Interviewer: The binder covers a patch of loops and short helical stretches on a thiol-disulfide isomerase, or thioredoxin, from Pseudomonadota.

The target is MRLLMLAFLAPALLLAGCDRQKETASQGAPKMESAAKDGEHFPTGRLDRSHAGTPAPKELFQDPDGAPASFSDFRGKPLLVNLWATWCGPCKVEMPSLDALAAREAGRVEVLALSQDMAGRDKVTAYFADNDFKQLEPFLDPELATMFALKVDTLPTTILYDAEGKEVWRMTGMEDWAAERAAKLLKEAEAG

The starting 64-residue minibinder is QKYEIFYEIFRRRYIQLERIEQDIRRKYPGNPNPRVRRQLKFLKEEKKELKKTLEILKEKIEAE

Folding the sequences together gives this model.
């Protein structure tokens, strides 16, 4: 059965058709799957400041216990929102570095891992249990309300809000959140 | 319509994952090393979960 699938690889069809969108999204899927290898430095995502000053949306999502939550619950500190899903390979590659950043910035920056999984929380909580994250907690947006309000169509997407809930920038695609670039980017929420 | 928009987005992602799997199988034919086998298993699991998401979206579109 698997040998039959190899026979249909010939229609490399769309590679040409997707190039422009890959350039805009900057993170092409083939690179992401290759970068899933251990120890490989993955490329940085695309930084977008064009929404700076926009207030965080009011849509509700679920906290780790399944209770209603919103971005306004995090006012008073900078907030880094990571939109991800258990089916998103690139999201999983960056998650350990995001947890490391959350641990390092504890008390100064809130880090929100907001799953876009619609099939309920079991897969999300199993993923967190399997990875033994130190600071990240499984927040869920099973109705895709925040992803829609933010007009996000690519995962991962990570958005920095300042302490007043205004967007500073967003990152479309993977980032090494434990590295120096991420530390510098986070300071931009403190410049106000 | 929110659900129709995301159905199309995630459908395109599912197709992309199929293509990535096909590319890996073409590059590493036969019985690939354990690292590649883990990648293929991971992709298969991701496609399975994404297909569940697509089914949920289809149900929500039909309920509207």
């Amino acid at each position: 059965m698997r040998l039959l699938m190899l026979a249909f690889l010939a229609p490399a069809l769309l590679l040409a058709g997707c190039d422009r969108q890959k350039e805009t999204a900057s993170q092409g899927a083939p690179k992401m799957e290759s970068a899933a290898k251990d120890g490989e430095h993955f490329p940085t995502g695309r930084l977008d400041r064009s929404h700076a000053g926009t207030p965080a949306p009011k849509e509700l999502f679920q906290d780790p216990d399944g209770a209603p939550a919103s971005f306004s619950d995090f006012r008073g500190k900078p907030l880094l929102v990571n939109l991800w899903a258990t089916w998103c390979g690139p999201c999983k590659v960056e998650m350990p570095s995001l947890d490391a950043l959350a641990a390092r910035e504890a008390g100064r920056v809130e880090v929100l891992a907001l799953s876009q999984d619609m099939a309920g929380r079991d897969k999300v909580t199993a993923y967190f249990a399997d990875n033994d994250f130190k600071q990240l907690e499984p927040f869920l947006d099973p109705e895709l309300a925040t992803m829609f309000a933010l007009k996000v169509d690519t995962l991962p997407t990570t958005i920095l809000y300042d302490a007043e809930g205004k967007e500073v920038w967003r990152m479309t695609g993977m980032e090494d959140w434990a590295a120096e670039r991420a530390a510098k980017l986070l300071k931009e929420a403190e410049a106000g | 319509q929110k659900y129709e928009i995301f159905y199309e987005i995630f459908r395109r992602r599912y197709i992309q994952l199929e293509r990535i799997e096909q590319d890996i199988r073409r590059k590493y034919p036969g019985n690939p090393n354990p690292r590649v086998r883990r990648q293929l298993k991971f992709l298969k699991e991701e496609k399975k979960e994404l297909k569940k998401t697509l089914e949920i979206l289809k149900e929500k579109i039909e309920a509207e």

How do they meet?

Designer: Through two binder helices. The first lays F6 and F10 against the target's L144 and M147, while the second runs past the target's W87 and M118. Charged target residues, including K123 and E143, border this greasy surface. All structures and binding changes here are computed, and none is an experimental observation.

Interviewer: What does Q22->R do to the binder?

Designer: Predicted binding is essentially unchanged. Neither glutamine nor arginine makes a lasting target contact from this spot on the first helix, so the added charge has no evident partner, though the binder settles a little differently. The starting design remains the running best.

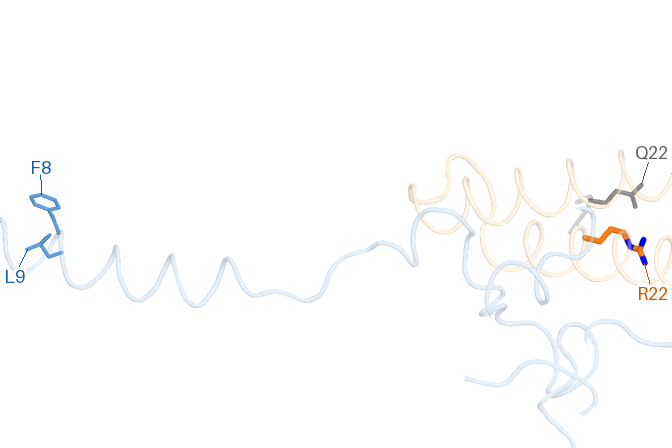
Q22->R near the target's F8 and L9, with the old side chain gray, the new one orange and target residues blue. The close-ups each come from a single predicted structure, whose polar contacts are dashed; some don't hold up in repeat predictions, and the text doesn't count them.

Interviewer: And K60->D, near the end of the second helix?

Designer: That is predicted to weaken binding. The lysine lies against the target's M118 and forms a salt bridge with its E143. The mutant cannot be placed reliably, but a short, negative aspartate would presumably lose the packing and repel E143.

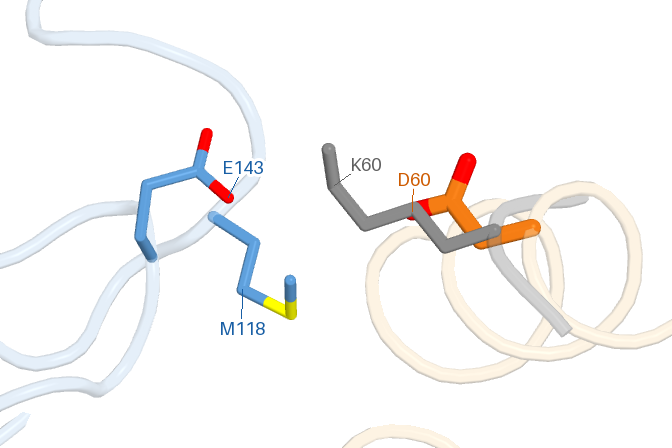
K60->D with the target's M118 and E143.

Interviewer: What about I9->Y in the first helix?

Designer: Weaker binding is predicted. Isoleucine rests against the target's D153. Tyrosine keeps that contact, adds T154 and hydrogen-bonds to the target backbone at D153 and L155, so the contacts alone don't explain the loss. The binder also moves, perhaps to accommodate the ring.

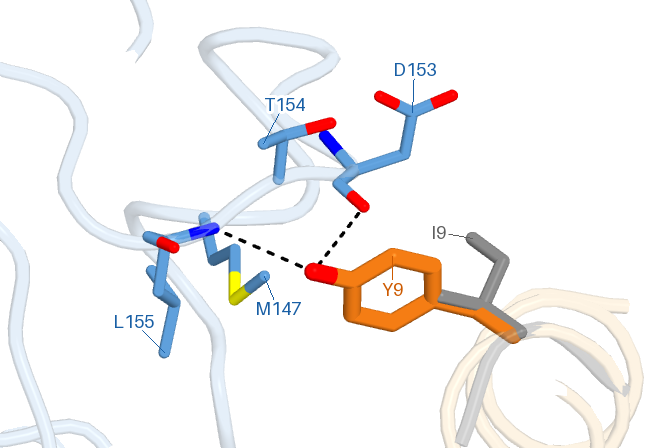
I9->Y beside the target's M147, D153, T154 and L155.

Interviewer: Its neighbor, F10->N?

Designer: This substitution is predicted to weaken binding sharply. The phenylalanine nestles among the target's W87, L144 and M147. No dependable arrangement emerges for the mutant, but a small, polar asparagine would probably leave that hydrophobic space unfilled.

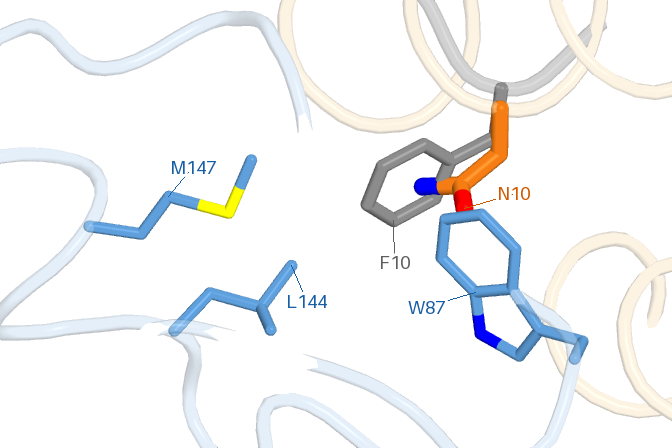
F10->N with the target's W87, L144 and M147.

Interviewer: How does E46->R fare, in the second helix?

Designer: It is expected to weaken binding greatly. The glutamate lies against the target's W87 and hydrogen-bonds to the backbone of its G89. Arginine is longer and oppositely charged, and may fit poorly so near the target's K92. That is inference, since the mutant's position is uncertain.

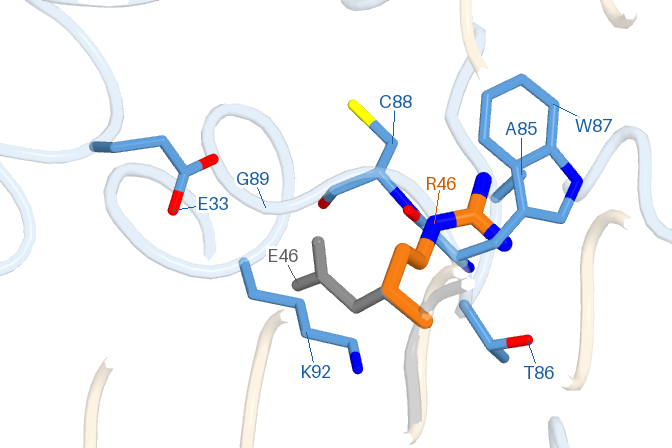
E46->R near the target's W87, G89 and K92.

Interviewer: And the same swap one turn along, E49->R?

Designer: The prediction is that it weakens binding. This glutamate touches the target's W87 and pairs with its K123. Arginine would likely turn that attraction into repulsion, although there is no trustworthy placement to confirm it.

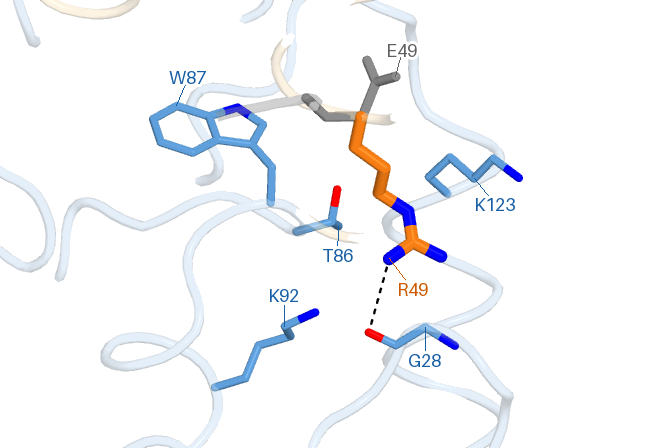
E49->R with the target's W87, K92 and K123.

Interviewer: What happens with Y3->V?

Designer: Binding is predicted to weaken a great deal. This first-helix tyrosine both leans on the target's M118 and hydrogen-bonds to its E143. The mutant's binding mode is unresolved, but valine has no hydroxyl and is probably too short to do either job.

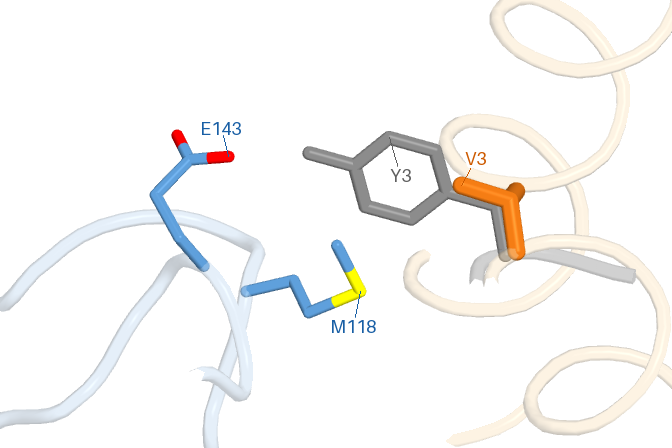
Y3->V with the target's M118 and E143.

Interviewer: R35->E, at the start of the second helix?

Designer: It is predicted to strengthen binding. Neither residue holds a consistent target contact, so no direct interaction accounts for it. The binder repositions, and a negative charge often stabilizes the beginning of a helix, which might contribute. This mutant becomes the running best, and the substitution is carried forward.

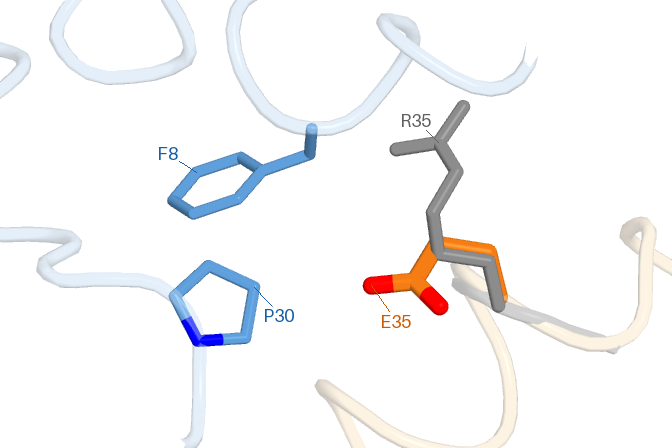
R35->E near the target's F8 and P30.

Interviewer: On that background, what does Q39->A do?

Designer: It weakens predicted binding. In the running best, this second-helix glutamine touches the target's M32, which alanine doesn't reach. As the binder moves, its Y3 also loses the target's M118 and its E49 loses W87, so the cost may be spread across the interface.

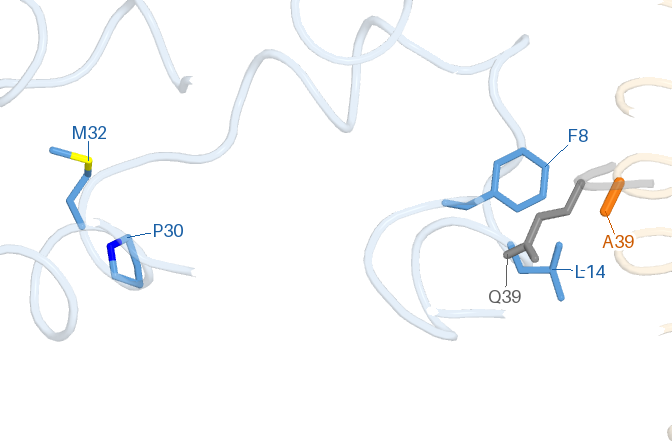
Q39->A near the target's P30 and M32.

Interviewer: And R13->K in the first helix?

Designer: Binding is expected to stay about level. Arginine only grazes the target's P90, and lysine, with the same charge, only grazes its W87. The binder's Y3 slips off the target's M118 here too, so losing that contact need not be costly in itself. Arginine stays.

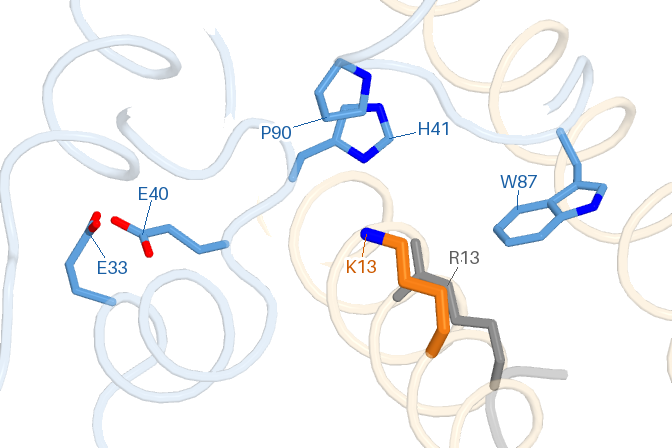
R13->K near the target's W87 and P90.

Interviewer: What about L50->F in the second helix?

Designer: The substitution is predicted to weaken binding severely. Both side chains lie against the target's W87, but with phenylalanine the binder is displaced and its E49 loses contact with the target's K123. The rigid ring is probably too bulky for a space that suits leucine.

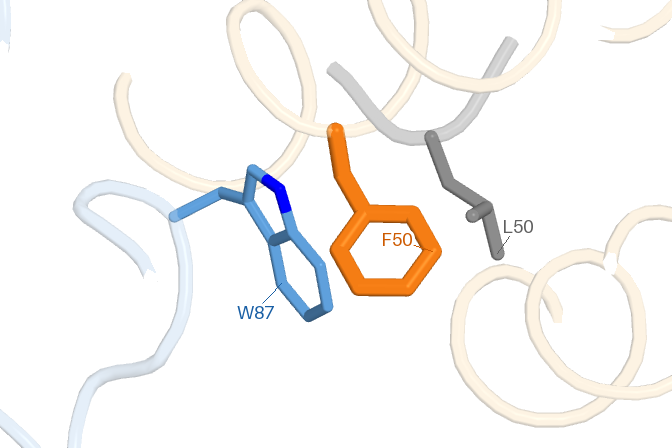
L50->F against the target's W87.

Interviewer: Back at binder position 39, how does Q39->M do?

Designer: Methionine is predicted to weaken binding. It contacts the target's F8 instead of M32, and the binder sits differently. Both replacements here give up M32 and a polar amide, so either feature may matter, and length alone is apparently not enough.

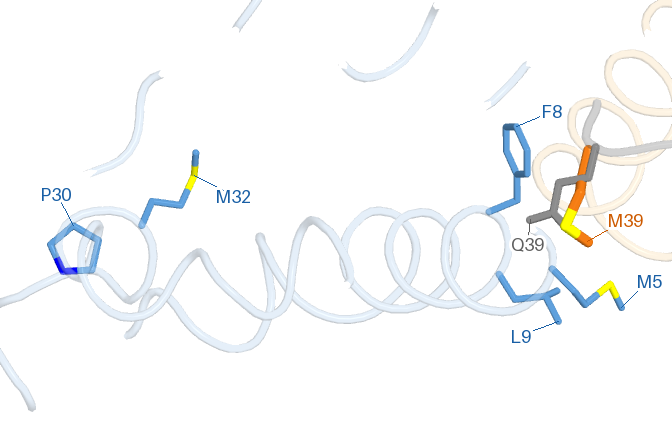
Q39->M near the target's F8 and M32.

Interviewer: And K52->E, further along that helix?

Designer: This one is predicted to strengthen binding greatly. The lysine has no regular partner, whereas glutamate forms a salt bridge with the target's K123, plausibly replacing repulsion with attraction. The binder also reseats. Its R13 and Q16 hydrogen-bond to the backbone of the target's H41 and E40, respectively, and its I20 meets E40. Meanwhile its E49 leaves the target's K123 and its T53 leaves M118, so the gain may reflect more than the new bridge. The running best is now R35->E/K52->E.

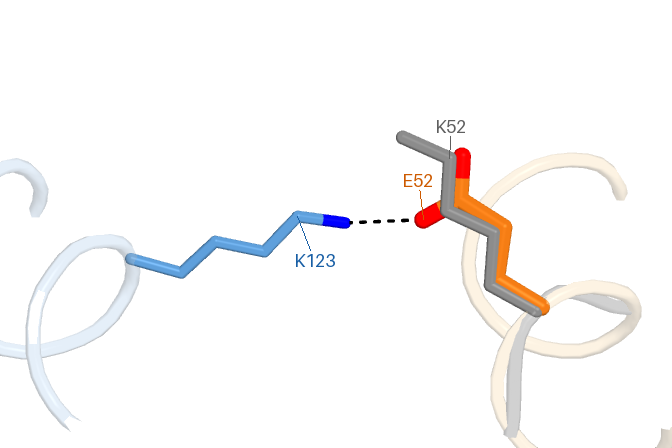
K52->E with the target's K123.

Interviewer: From there, what does I20->E do?

Designer: Predicted binding weakens. This first-helix isoleucine sits against the target's E40 and H41, while glutamate finds no stable contact, possibly because E40 repels it. The binder's R13, Q16 and R38 all lose hydrogen bonds to the target backbone, although its T53 regains the target's M118.

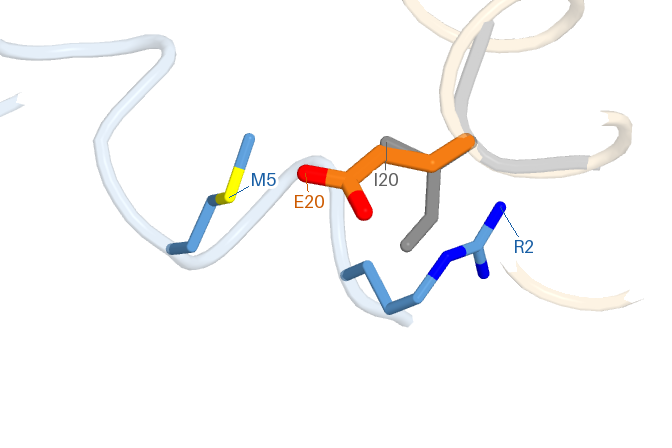
I20->E with the target's R2 and M5.

Interviewer: What about E46->Y?

Designer: It leaves predicted binding much as it is. In the running best, the glutamate hydrogen-bonds to the target's H41 and G89 backbone. Tyrosine instead spreads over the target's W87, C88, G89 and P90, and the binder's F42 picks up the target's V93. That packing seems to offset the lost bonds, along with lost contacts from the binder's R13, Q16 and I20. A negative charge is evidently optional here, though glutamate is kept.

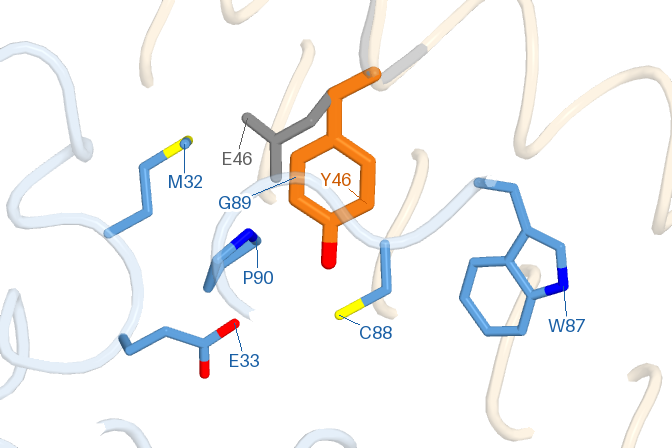
E46->Y beside the target's W87, C88, G89 and P90.

Interviewer: And K41->F in the binder's second helix?

Designer: Much weaker binding is predicted. Lysine merely brushes the target's E23, and phenylalanine finds no lasting partner, so local contacts hardly explain a loss this large. The effect may be indirect: the binder moves, its T53 regains the target's M118, and its I20, R38 and F42 lose the target's E40, G28 and A29, respectively.

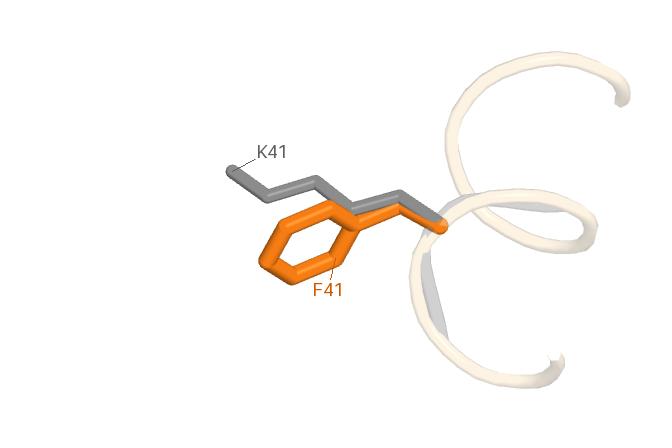
K41->F, with no target residue close enough to be drawn.

Interviewer: What does Y3->Q do?

Designer: It is predicted to weaken binding substantially. Glutamine can form hydrogen bonds, yet it keeps neither of tyrosine's partners, the target's M118 and E143. The binder's F10 gains the target's L144, but its R13, Q16 and I20 lose their hold around the target's E40 and H41. Taken with valine, this suggests the position needs tyrosine's combination of ring, reach and hydroxyl.

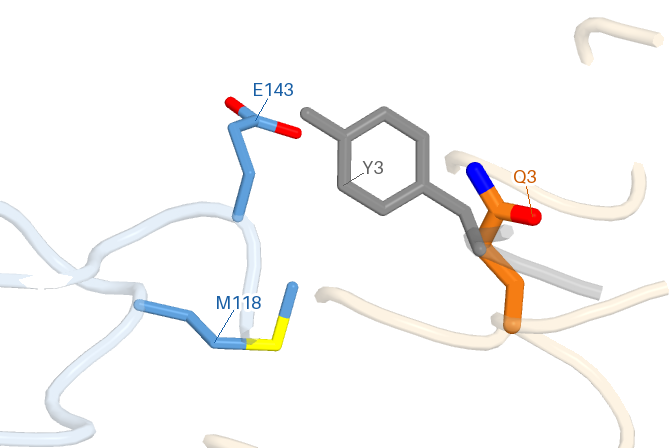
Y3->Q with the target's M118 and E143.

Interviewer: Which design comes out best overall?

Designer: The one carrying R35->E/K52->E, which is predicted to bind far more strongly than the start, with a confidently modelled interface.

Its sequence is QKYEIFYEIFRRRYIQLERIEQDIRRKYPGNPNPEVRRQLKFLKEEKKELKETLEILKEKIEAE

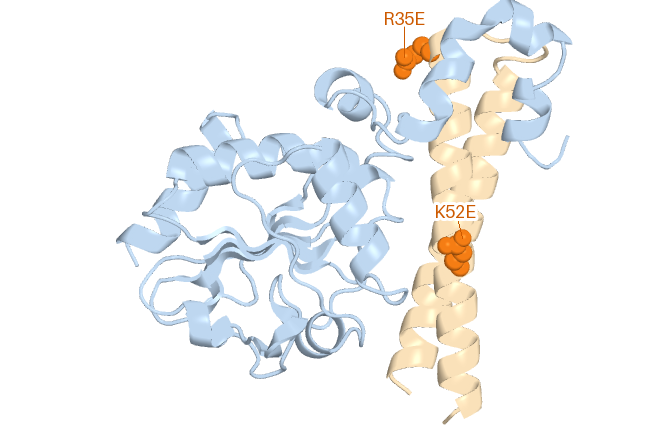
The final complex, with the target pale blue, the binder pale orange and the R35->E/K52->E side chains as orange spheres.

Interviewer: So what does this target want from a binder?

Designer: The predictions favor a closely fitted hydrophobic center. That means an aromatic F10 against the target's W87 and M147, leucine at binder position 50 against W87, and Y3 spanning the target's M118 and E143. The binder's F6, F42, I56 and L57 add packing in the model, though no mutant tests them.

Around that center, they favor complementary charges. In the best design, the binder's E52 pairs with the target's K123, its E49 with K92 and its K60 with E143. Glutamate is also preferred over arginine at binder position 35, without a direct partner. Position 46 accepts glutamate or tyrosine, and the edges do best with the binder's own I9, I20, Q39 and K41.

They disfavor arginine at binder positions 46 and 49, acidic residues at 20 and 60, smaller replacements for Y3 or F10, and aromatic rings at 9, 41 and 50. An extra contact can still come with weaker predicted binding, so each substitution is best judged by how the whole binder sits.